Scientist: The target is the bacterial UPF0310 protein B30_07481, possibly one domain of it: MRKYWIGVAAGTHVAKGVAEGFAQLGHGKQAPVQRLSIGDWIAYYAPREGLGEGAPVQAFVAIGEVTSLVYQAQQAPGFCPYRRDVAYVATARPAPIRPLLPRLKFIPDQTHWGMPFRRGVFAVSRDDFAVIAGAMGVSVPAEVGLL

The starting design is a 69-residue minibinder: MTITRDGFEALFGNADPEALAKGFTRPLTLDEARAFFVAEQAPDDFDNPEDAREAFDKHMREHGDEFEQ

Here is the predicted structure of the unmutated complex.
Amino acid sequence: MRKYWIGVAAGTHVAKGVAEGFAQLGHGKQAPVQRLSIGDWIAYYAPREGLGEGAPVQAFVAIGEVTSLVYQAQQAPGFCPYRRDVAYVATARPAPIRPLLPRLKFIPDQTHWGMPFRRGVFAVSRDDFAVIAGAMGVSVPAEVGLL
Amino acid sequence: MTITRDGFEALFGNADPEALAKGFTRPLTLDEARAFFVAEQAPDDFDNPEDAREAFDKHMREHGDEFEQ
Repeated sequence: MRKYWIGVAAGTHVAKGVAEGFAQLGHGKQAPVQRLSIGDWIAYYAPREGLGEGAPVQAFVAIGEVTSLVYQAQQAPGFCPYRRDVAYVATARPAPIRPLLPRLKFIPDQTHWGMPFRRGVFAVSRDDFAVIAGAMGVSVPAEVGLL
Repeated sequence: MTITRDGFEALFGNADPEALAKGFTRPLTLDEARAFFVAEQAPDDFDNPEDAREAFDKHMREHGDEFEQ
């Protein structure tokens, strides 16, 4: 069964992954990316441009389909993060979180809306993911016989 | 009572490892941990600092018993 994921990362980190066609989660750890499967979809939420620095973003900034098994890459000396390849939708547009808050079931408390995003990766319903994708100008493929 | 760095990370995550390490050079009281959480998370995850304080307190009430000292 296809799953739908939210990843949380700084905007500059997401942009690197989009440019090179991969996802890293949990600061490059293995366990977070192992949870995904080929054919799953992921949308990235960025709270800010950098880690504790730069301008606020507070938006979903990338969306795509997972296309590979987990592999390990070398990004820098002593840093070999775990990745999955993602076919990011090139036409996707950023979608600010605030207009979406009343429509997302995984955010049951709009006053405390930031708490779910304290997780680095988490699963959401297809309906919640479709709200996000729609706001980004992206159609999520139908699940034949399961919809 | 106090909360350790590991306890805070387990409860609230670790979006910025450097900030967490700088903020938790020792176990913090709940008041200190709340202030750290609010400073780190506003304005990114909440509309204002009071909302962040309420979120911290609620989360501690719901999940915090096993991590309090």

What does the site look like?

Colleague: The structures and outcomes here are all computed predictions, untested by experiment. The binder's Phe12, Phe37, Phe46, Ala55 and His59 gather around the target's Met115. Binder Asp44 and Asp47 form salt bridges with target Arg48 and Arg98, respectively, while binder Gln41 hydrogen-bonds to target Arg118. The target's His27 and His112 offer further contacts. Each mutant is compared with its parent, the best design so far.

Scientist: How would G23A+Q41E change engagement with the target?

Colleague: It weakens predicted engagement. In the parent, Gly23 in helix 2 has no stable target contact, and Gln41 in helix 3 bonds to target Arg118. Glutamate could pair with arginine, but the mutant has no reliable pose to show that.

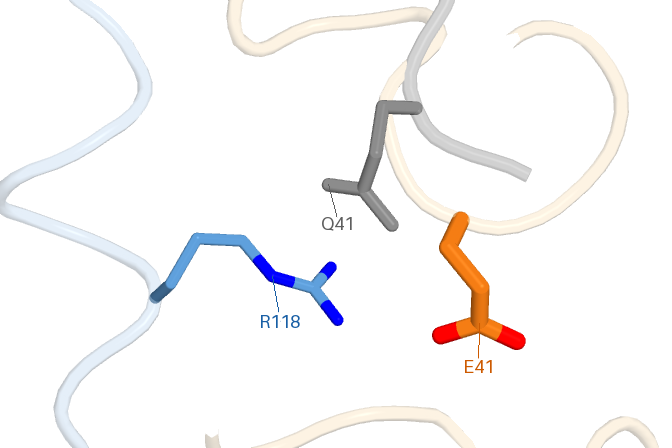
Q41E overlaid on the parent's pose, with the old side chain gray, the new one orange and target Arg118 blue. The close-ups each come from a single predicted structure, whose polar contacts are dashed; a bond that most other predictions lack is treated as absent in the text.

Scientist: What's the binding outcome of Q41E+N48S?

Colleague: A predicted reduction. The binder's loop residue Asn48 makes no lasting contact, and the mutant's placement is uncertain. Suspicion falls on Q41E, shared with the previous mutant, though neither isolates it.

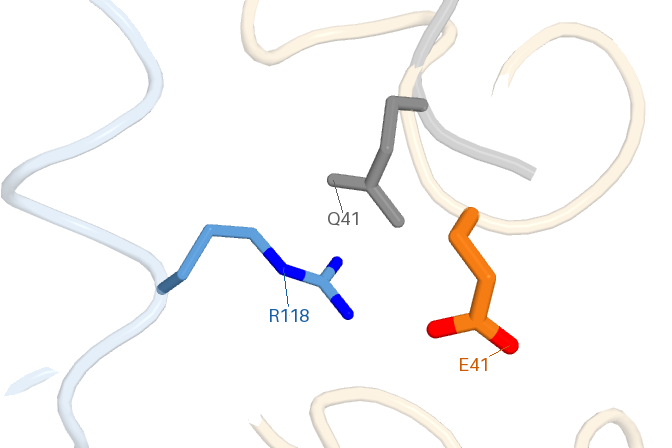
Q41E beside target Arg118, overlaid on the parent's pose.

Scientist: Does E54I+A55G hurt binding?

Colleague: Yes, predicted binding suffers greatly. Both original residues, in binder helix 4, rest against target His112, and Ala55 also meets target Met115. No dependable pose emerges. Glycine removes a methyl group and tends to loosen helices, which may contribute.

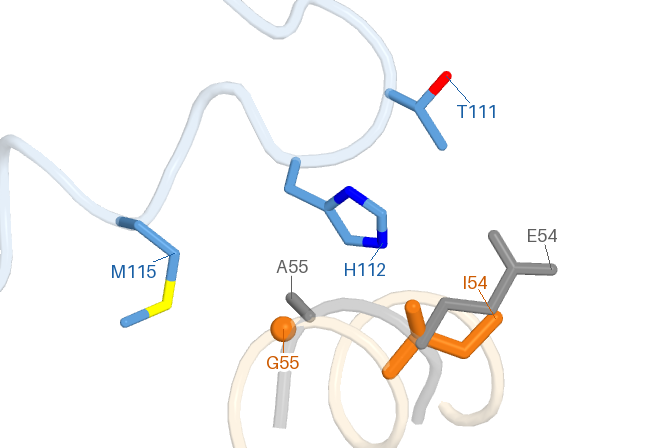
E54I+A55G with target Thr111, His112 and Met115.

Scientist: Would T2K+N14P make a stronger or weaker binder?

Colleague: Weaker, by prediction. Binder Thr2 has no regular contact, but the loop backbone at Asn14 hydrogen-bonds to target His27. Proline restricts the backbone and lacks an amide hydrogen, so it may disturb this loop, although the new contacts are unresolved.

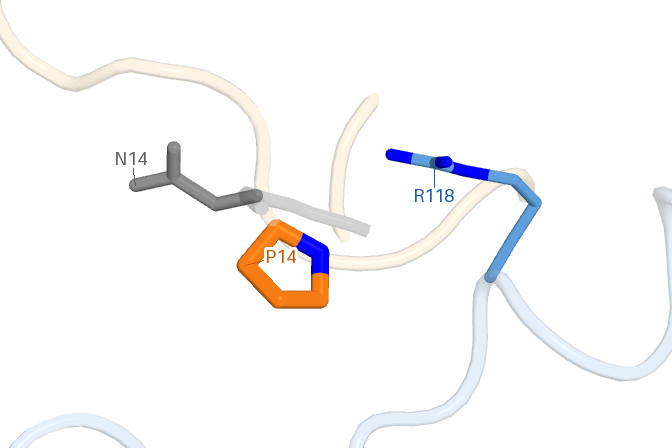
N14P with target Arg118.

Scientist: How would N14L+D47H change engagement?

Colleague: It greatly weakens modelled engagement, leaving no trustworthy pose. Histidine removes the negative charge that binder Asp47 offers target Arg98, while leucine puts a hydrophobic group in the loop by target His27. Either could matter.

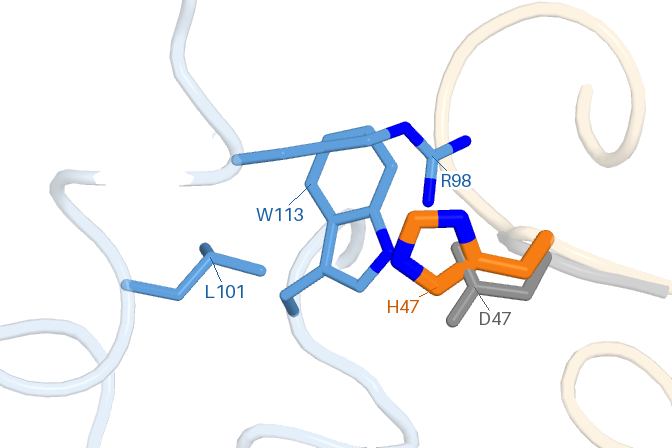
D47H overlaid on the parent's pose, with target Arg98, Leu101 and Trp113.

Scientist: What's the binding outcome of D45V+D47I?

Colleague: A computed reduction. The parent's Asp45 lies against target Gly114, bonded backbone to backbone, and its Asp47 pairs with target Arg98. The mutant cannot be placed reliably, but branched hydrophobic residues plausibly suit this basic surface less than aspartates do.

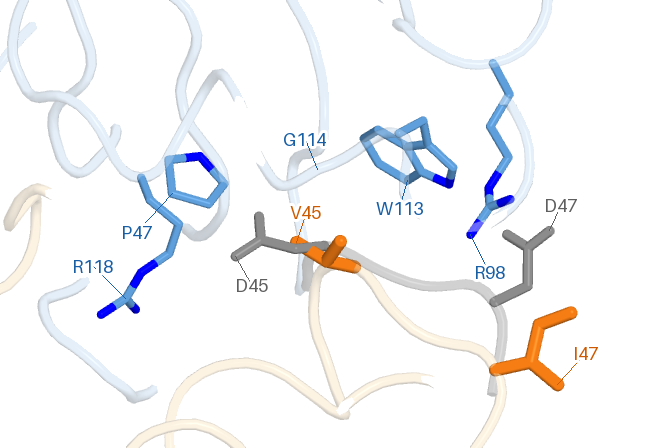
D45V+D47I with target Arg98, Gly114 and Arg118.

Scientist: Does A10K+H59F hurt binding?

Colleague: No, it helps predicted binding greatly, and this mutant becomes the parent. Binder position 10, in helix 1, has no stable contact before or after. In helix 4, Phe59 meets target Met115 as histidine did, and its nonpolar ring probably suits methionine better, though the replacements are not separated.

Elsewhere, binder Glu9 gains a salt bridge with target Lys29, binder Gly13 a backbone bond with target Arg118, and binder Asn14 contact with target Val8. Backbone hydrogen bonds from binder Phe12, Asp44 and Asp45 to target Arg118, Gln58 and Gly114, respectively, disappear.

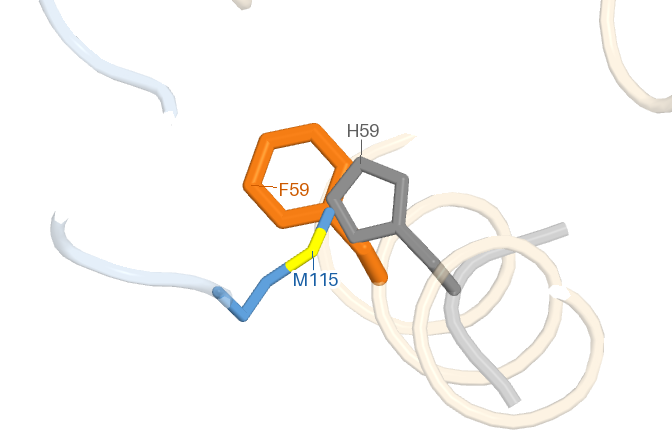
H59F with target Met115.

Scientist: Would you call D45G+D51A a stronger or weaker binder?

Colleague: Much weaker, as modelled. In this parent, Asp45 nestles among target Tyr45, Pro47, Trp113 and Arg118, hydrogen-bonding to the tyrosine and pairing with the arginine. Glycine offers just a backbone bond to target Gly114. In binder helix 4, position 51 goes from grazing target Thr111 and His112 to a backbone bond with the latter.

Other hydrogen bonds rearrange, and the salt bridges from binder Asp44 and Lys58 to target Arg48 and Asp109 vanish. The new bonds apparently cannot replace the lost packing and charge pairing.

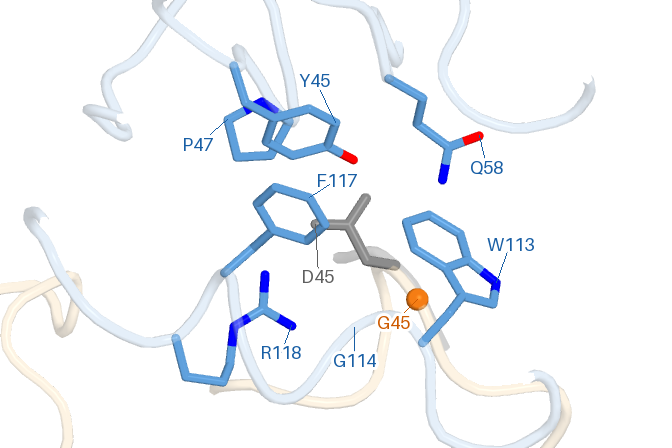
D45G with target Tyr45, Pro47, Trp113, Gly114 and Arg118.

Scientist: How would N14A+A55L change engagement?

Colleague: It sharply weakens predicted engagement. The parent's Asn14 touches target Val8 and Arg118, with backbone bonds to target His27 and Arg118. Alanine may lose that packing, and leucine at 55 may crowd target His112, but the pose is too uncertain to tell.

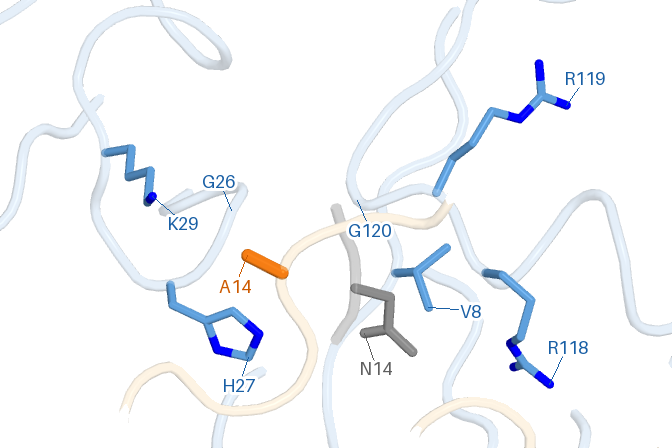
N14A overlaid on the parent's pose, with target Val8, His27 and Arg118.

Scientist: What's the binding outcome of A55Y+F59Y?

Colleague: A large predicted reduction, with no settled pose. Binder Ala55 sits against target His112, where a ring may not fit. Tyrosine at 59 also adds a hydroxyl near target Met115, potentially costly to bury.

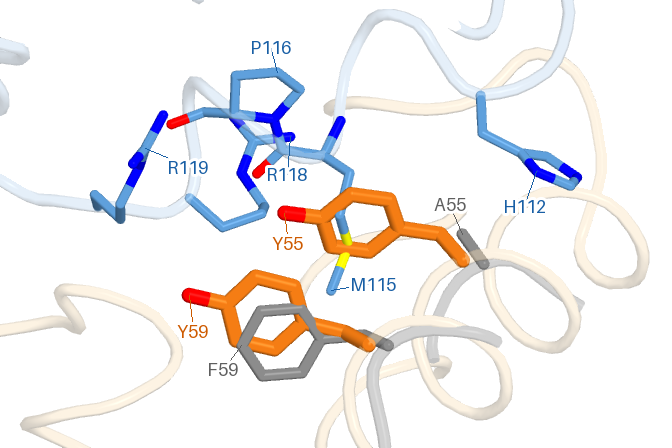
A55Y+F59Y overlaid on the parent's pose, with target His112 and Met115.

Scientist: Does D16F+A55S hurt binding?

Colleague: Yes, badly, in the predictions. Binder loop residue Asp16 only brushes target His27 and Leu51, whereas phenylalanine lies against that leucine. Binder Ser55 keeps the contact with target His112 and adds a hydrogen bond. Contacts with target Phe117 and Arg118 also appear, while the salt bridge to target Asp109 goes. These changes don't explain so large a drop.

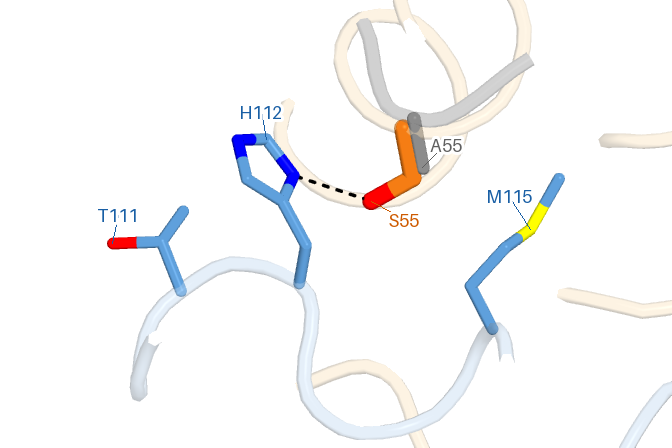
A55S with target Thr111, His112 and Met115.

Scientist: Would N14P+H63Y give a stronger or weaker binder?

Colleague: Much weaker is the prediction. His63 in binder helix 4 has no persistent contact. Proline may disrupt the backbone bonds from binder Asn14 to target His27 and Arg118, though no reliable pose confirms it.

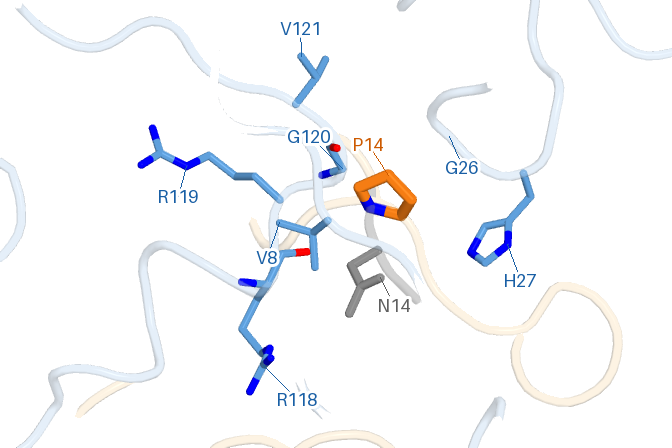
N14P overlaid on the parent's pose, with target Val8, His27 and Arg118.

Scientist: How would K10A+Q41E change engagement?

Colleague: It strengthens predicted engagement, and this mutant becomes the parent, keeping Phe59. Binder position 10 returns to alanine, still without a stable contact. Glu41 stays against target Arg118, turning glutamine's hydrogen bond into a salt bridge. Binder Phe46 also reaches that arginine, and binder Asp45 and Glu54 gain hydrogen bonds to target Gln58 and His112.

Charge pairing is a plausible cause, but Q41E also appears in earlier mutants that fare worse. Its value may depend on the accompanying replacement or on the rearranged interface of the Phe59 parent.

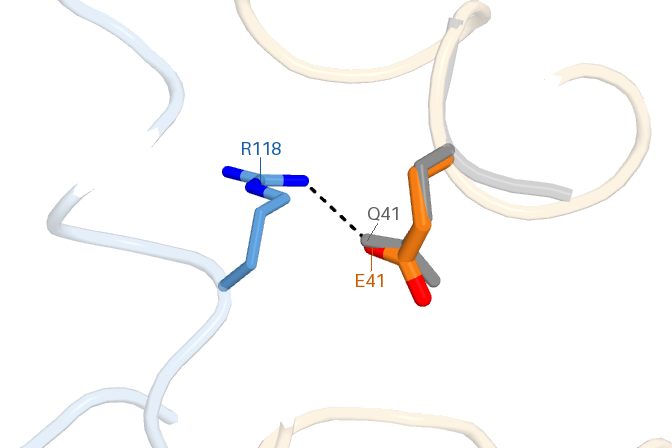
Q41E with target Arg118.

Scientist: What's the binding outcome of E9D+A55L?

Colleague: A steep computed reduction, with the new contacts unclear. Glu9 in binder helix 1 pairs with target Lys29, and aspartate keeps the charge but shortens the reach. Leucine may also overfill the space by target His112 and Met115.

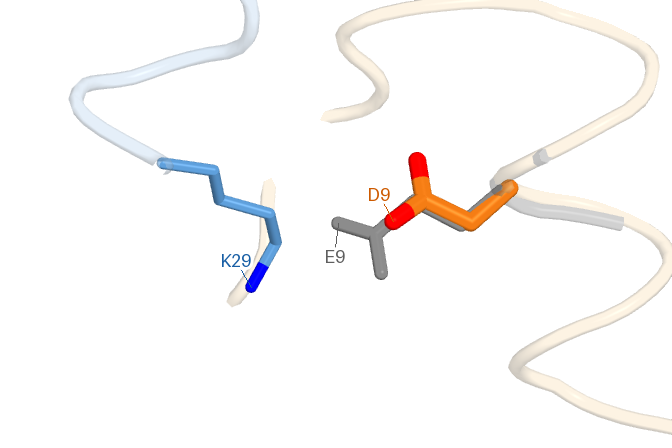
E9D overlaid on the parent's pose, with target Lys29.

Scientist: Does A55Y+F56M hurt binding?

Colleague: Yes, modelled binding falls greatly, and the placement is unreliable. Tyrosine may crowd target His112 and Met115, where alanine fits. Neighbouring binder Phe56 only grazes that methionine, though replacing it could affect the binder's own packing.

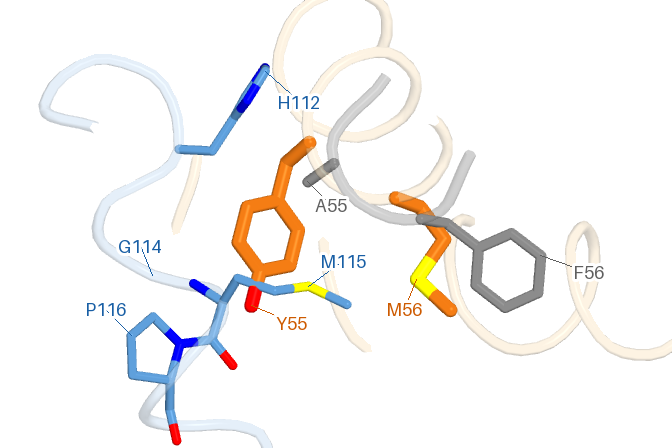
A55Y+F56M overlaid on the parent's pose, with target His112 and Met115.

Scientist: Is N14D+D47Y a stronger or weaker binder?

Colleague: It is expected to be much weaker. Tyrosine cannot keep the salt bridge from binder Asp47 to target Arg98. Aspartate at 14 resembles asparagine in shape but brings a charge beside target Val8. Without a credible pose, both explanations are tentative.

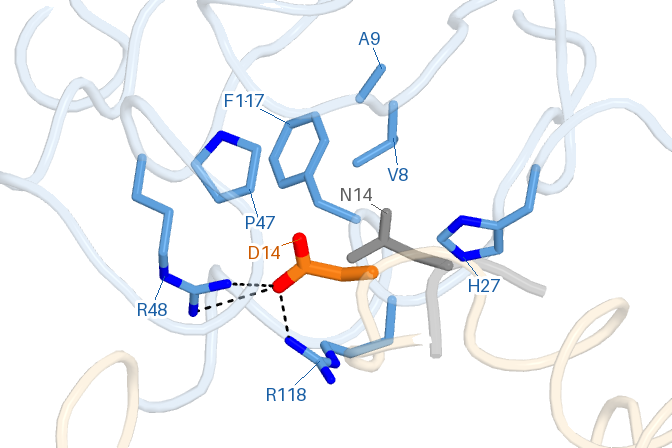
N14D with target Val8, His27 and Arg118.

Scientist: How would N14P+E41I change engagement?

Colleague: It severely weakens predicted engagement. The parent holds target Arg118 through both the backbone of Asn14 and the charge of Glu41. Proline may distort the former and isoleucine removes the latter, though the resulting arrangement is uncertain.

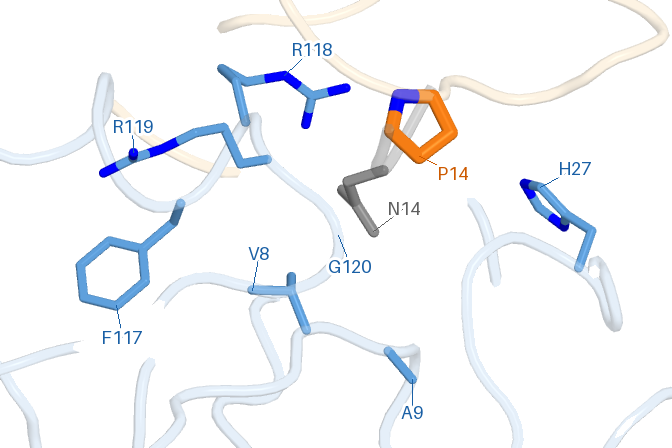
N14P with target Val8, His27, Phe117 and Arg118.

Scientist: What's the binding outcome of T2K+F59H?

Colleague: A large modelled reduction, without a dependable pose. Binder Thr2 has no lasting contact, while Phe59 lies against target Met115. Restoring histidine supports the inference that phenylalanine suits this spot, although T2K also occurs in an earlier losing mutant and may contribute.

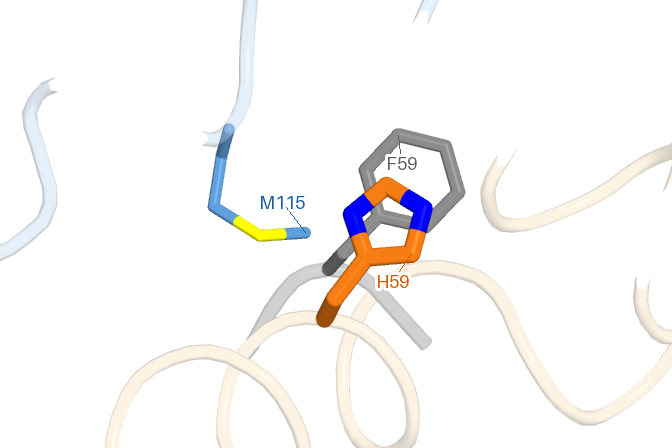
F59H with target Met115.

Scientist: Does D16N+F46H hurt binding?

Colleague: Yes, predicted binding drops steeply. Binder Asp16 only skims target His27 and Leu51, but the loop residue Phe46 presses against target Gly114, Met115 and Arg118. A smaller, more polar ring probably fills that space poorly, although the mutant's contacts are unresolved.

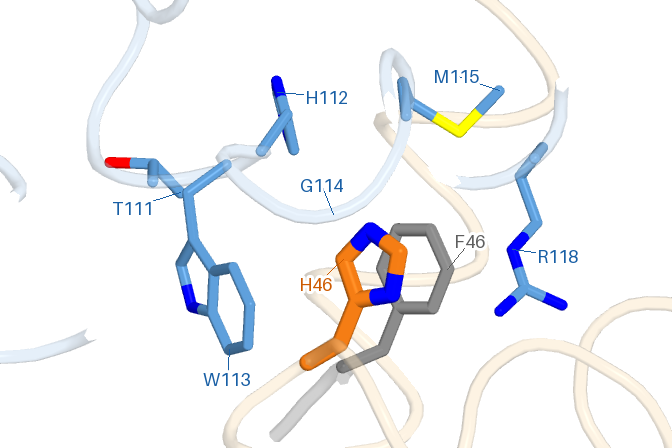
F46H with target Gly114, Met115 and Arg118.

Scientist: Which design is best overall?

Colleague: The one carrying Q41E+H59F relative to the start, with far better predicted binding and a confidently modelled interface: MTITRDGFEALFGNADPEALAKGFTRPLTLDEARAFFVAEEAPDDFDNPEDAREAFDKFMREHGDEFEQ

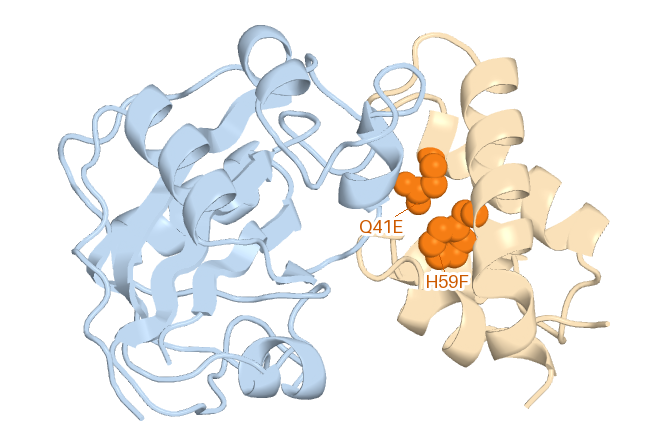
The final complex, with the target pale blue, the binder pale orange and the Q41E and H59F side chains as orange spheres.

Scientist: What does this target want from a binder?

Colleague: The predictions favor nonpolar rings around target Met115, supplied by binder Phe12, Phe37, Phe46 and Phe59, with a small alanine at 55 beside target His112. Around that core they favor complementary charges: binder Glu41 and Asp45 for target Arg118, and binder Asp44, Asp47, Glu9 and Lys58 for target Arg48, Arg98, Lys29 and Asp109, respectively. They also favor keeping the binder's Gly13 and Asn14, whose stretch of backbone bonds to target Arg118 and His27.

They disfavor replacing binder Asn14, removing the acids at 45 and 47, putting more polar rings at 46 or 59, and exchanging Ala55 for glycine, serine or something bulky. Because every mutant pairs its replacements, these preferences are inferences, best supported where they recur, as at binder positions 14 and 55.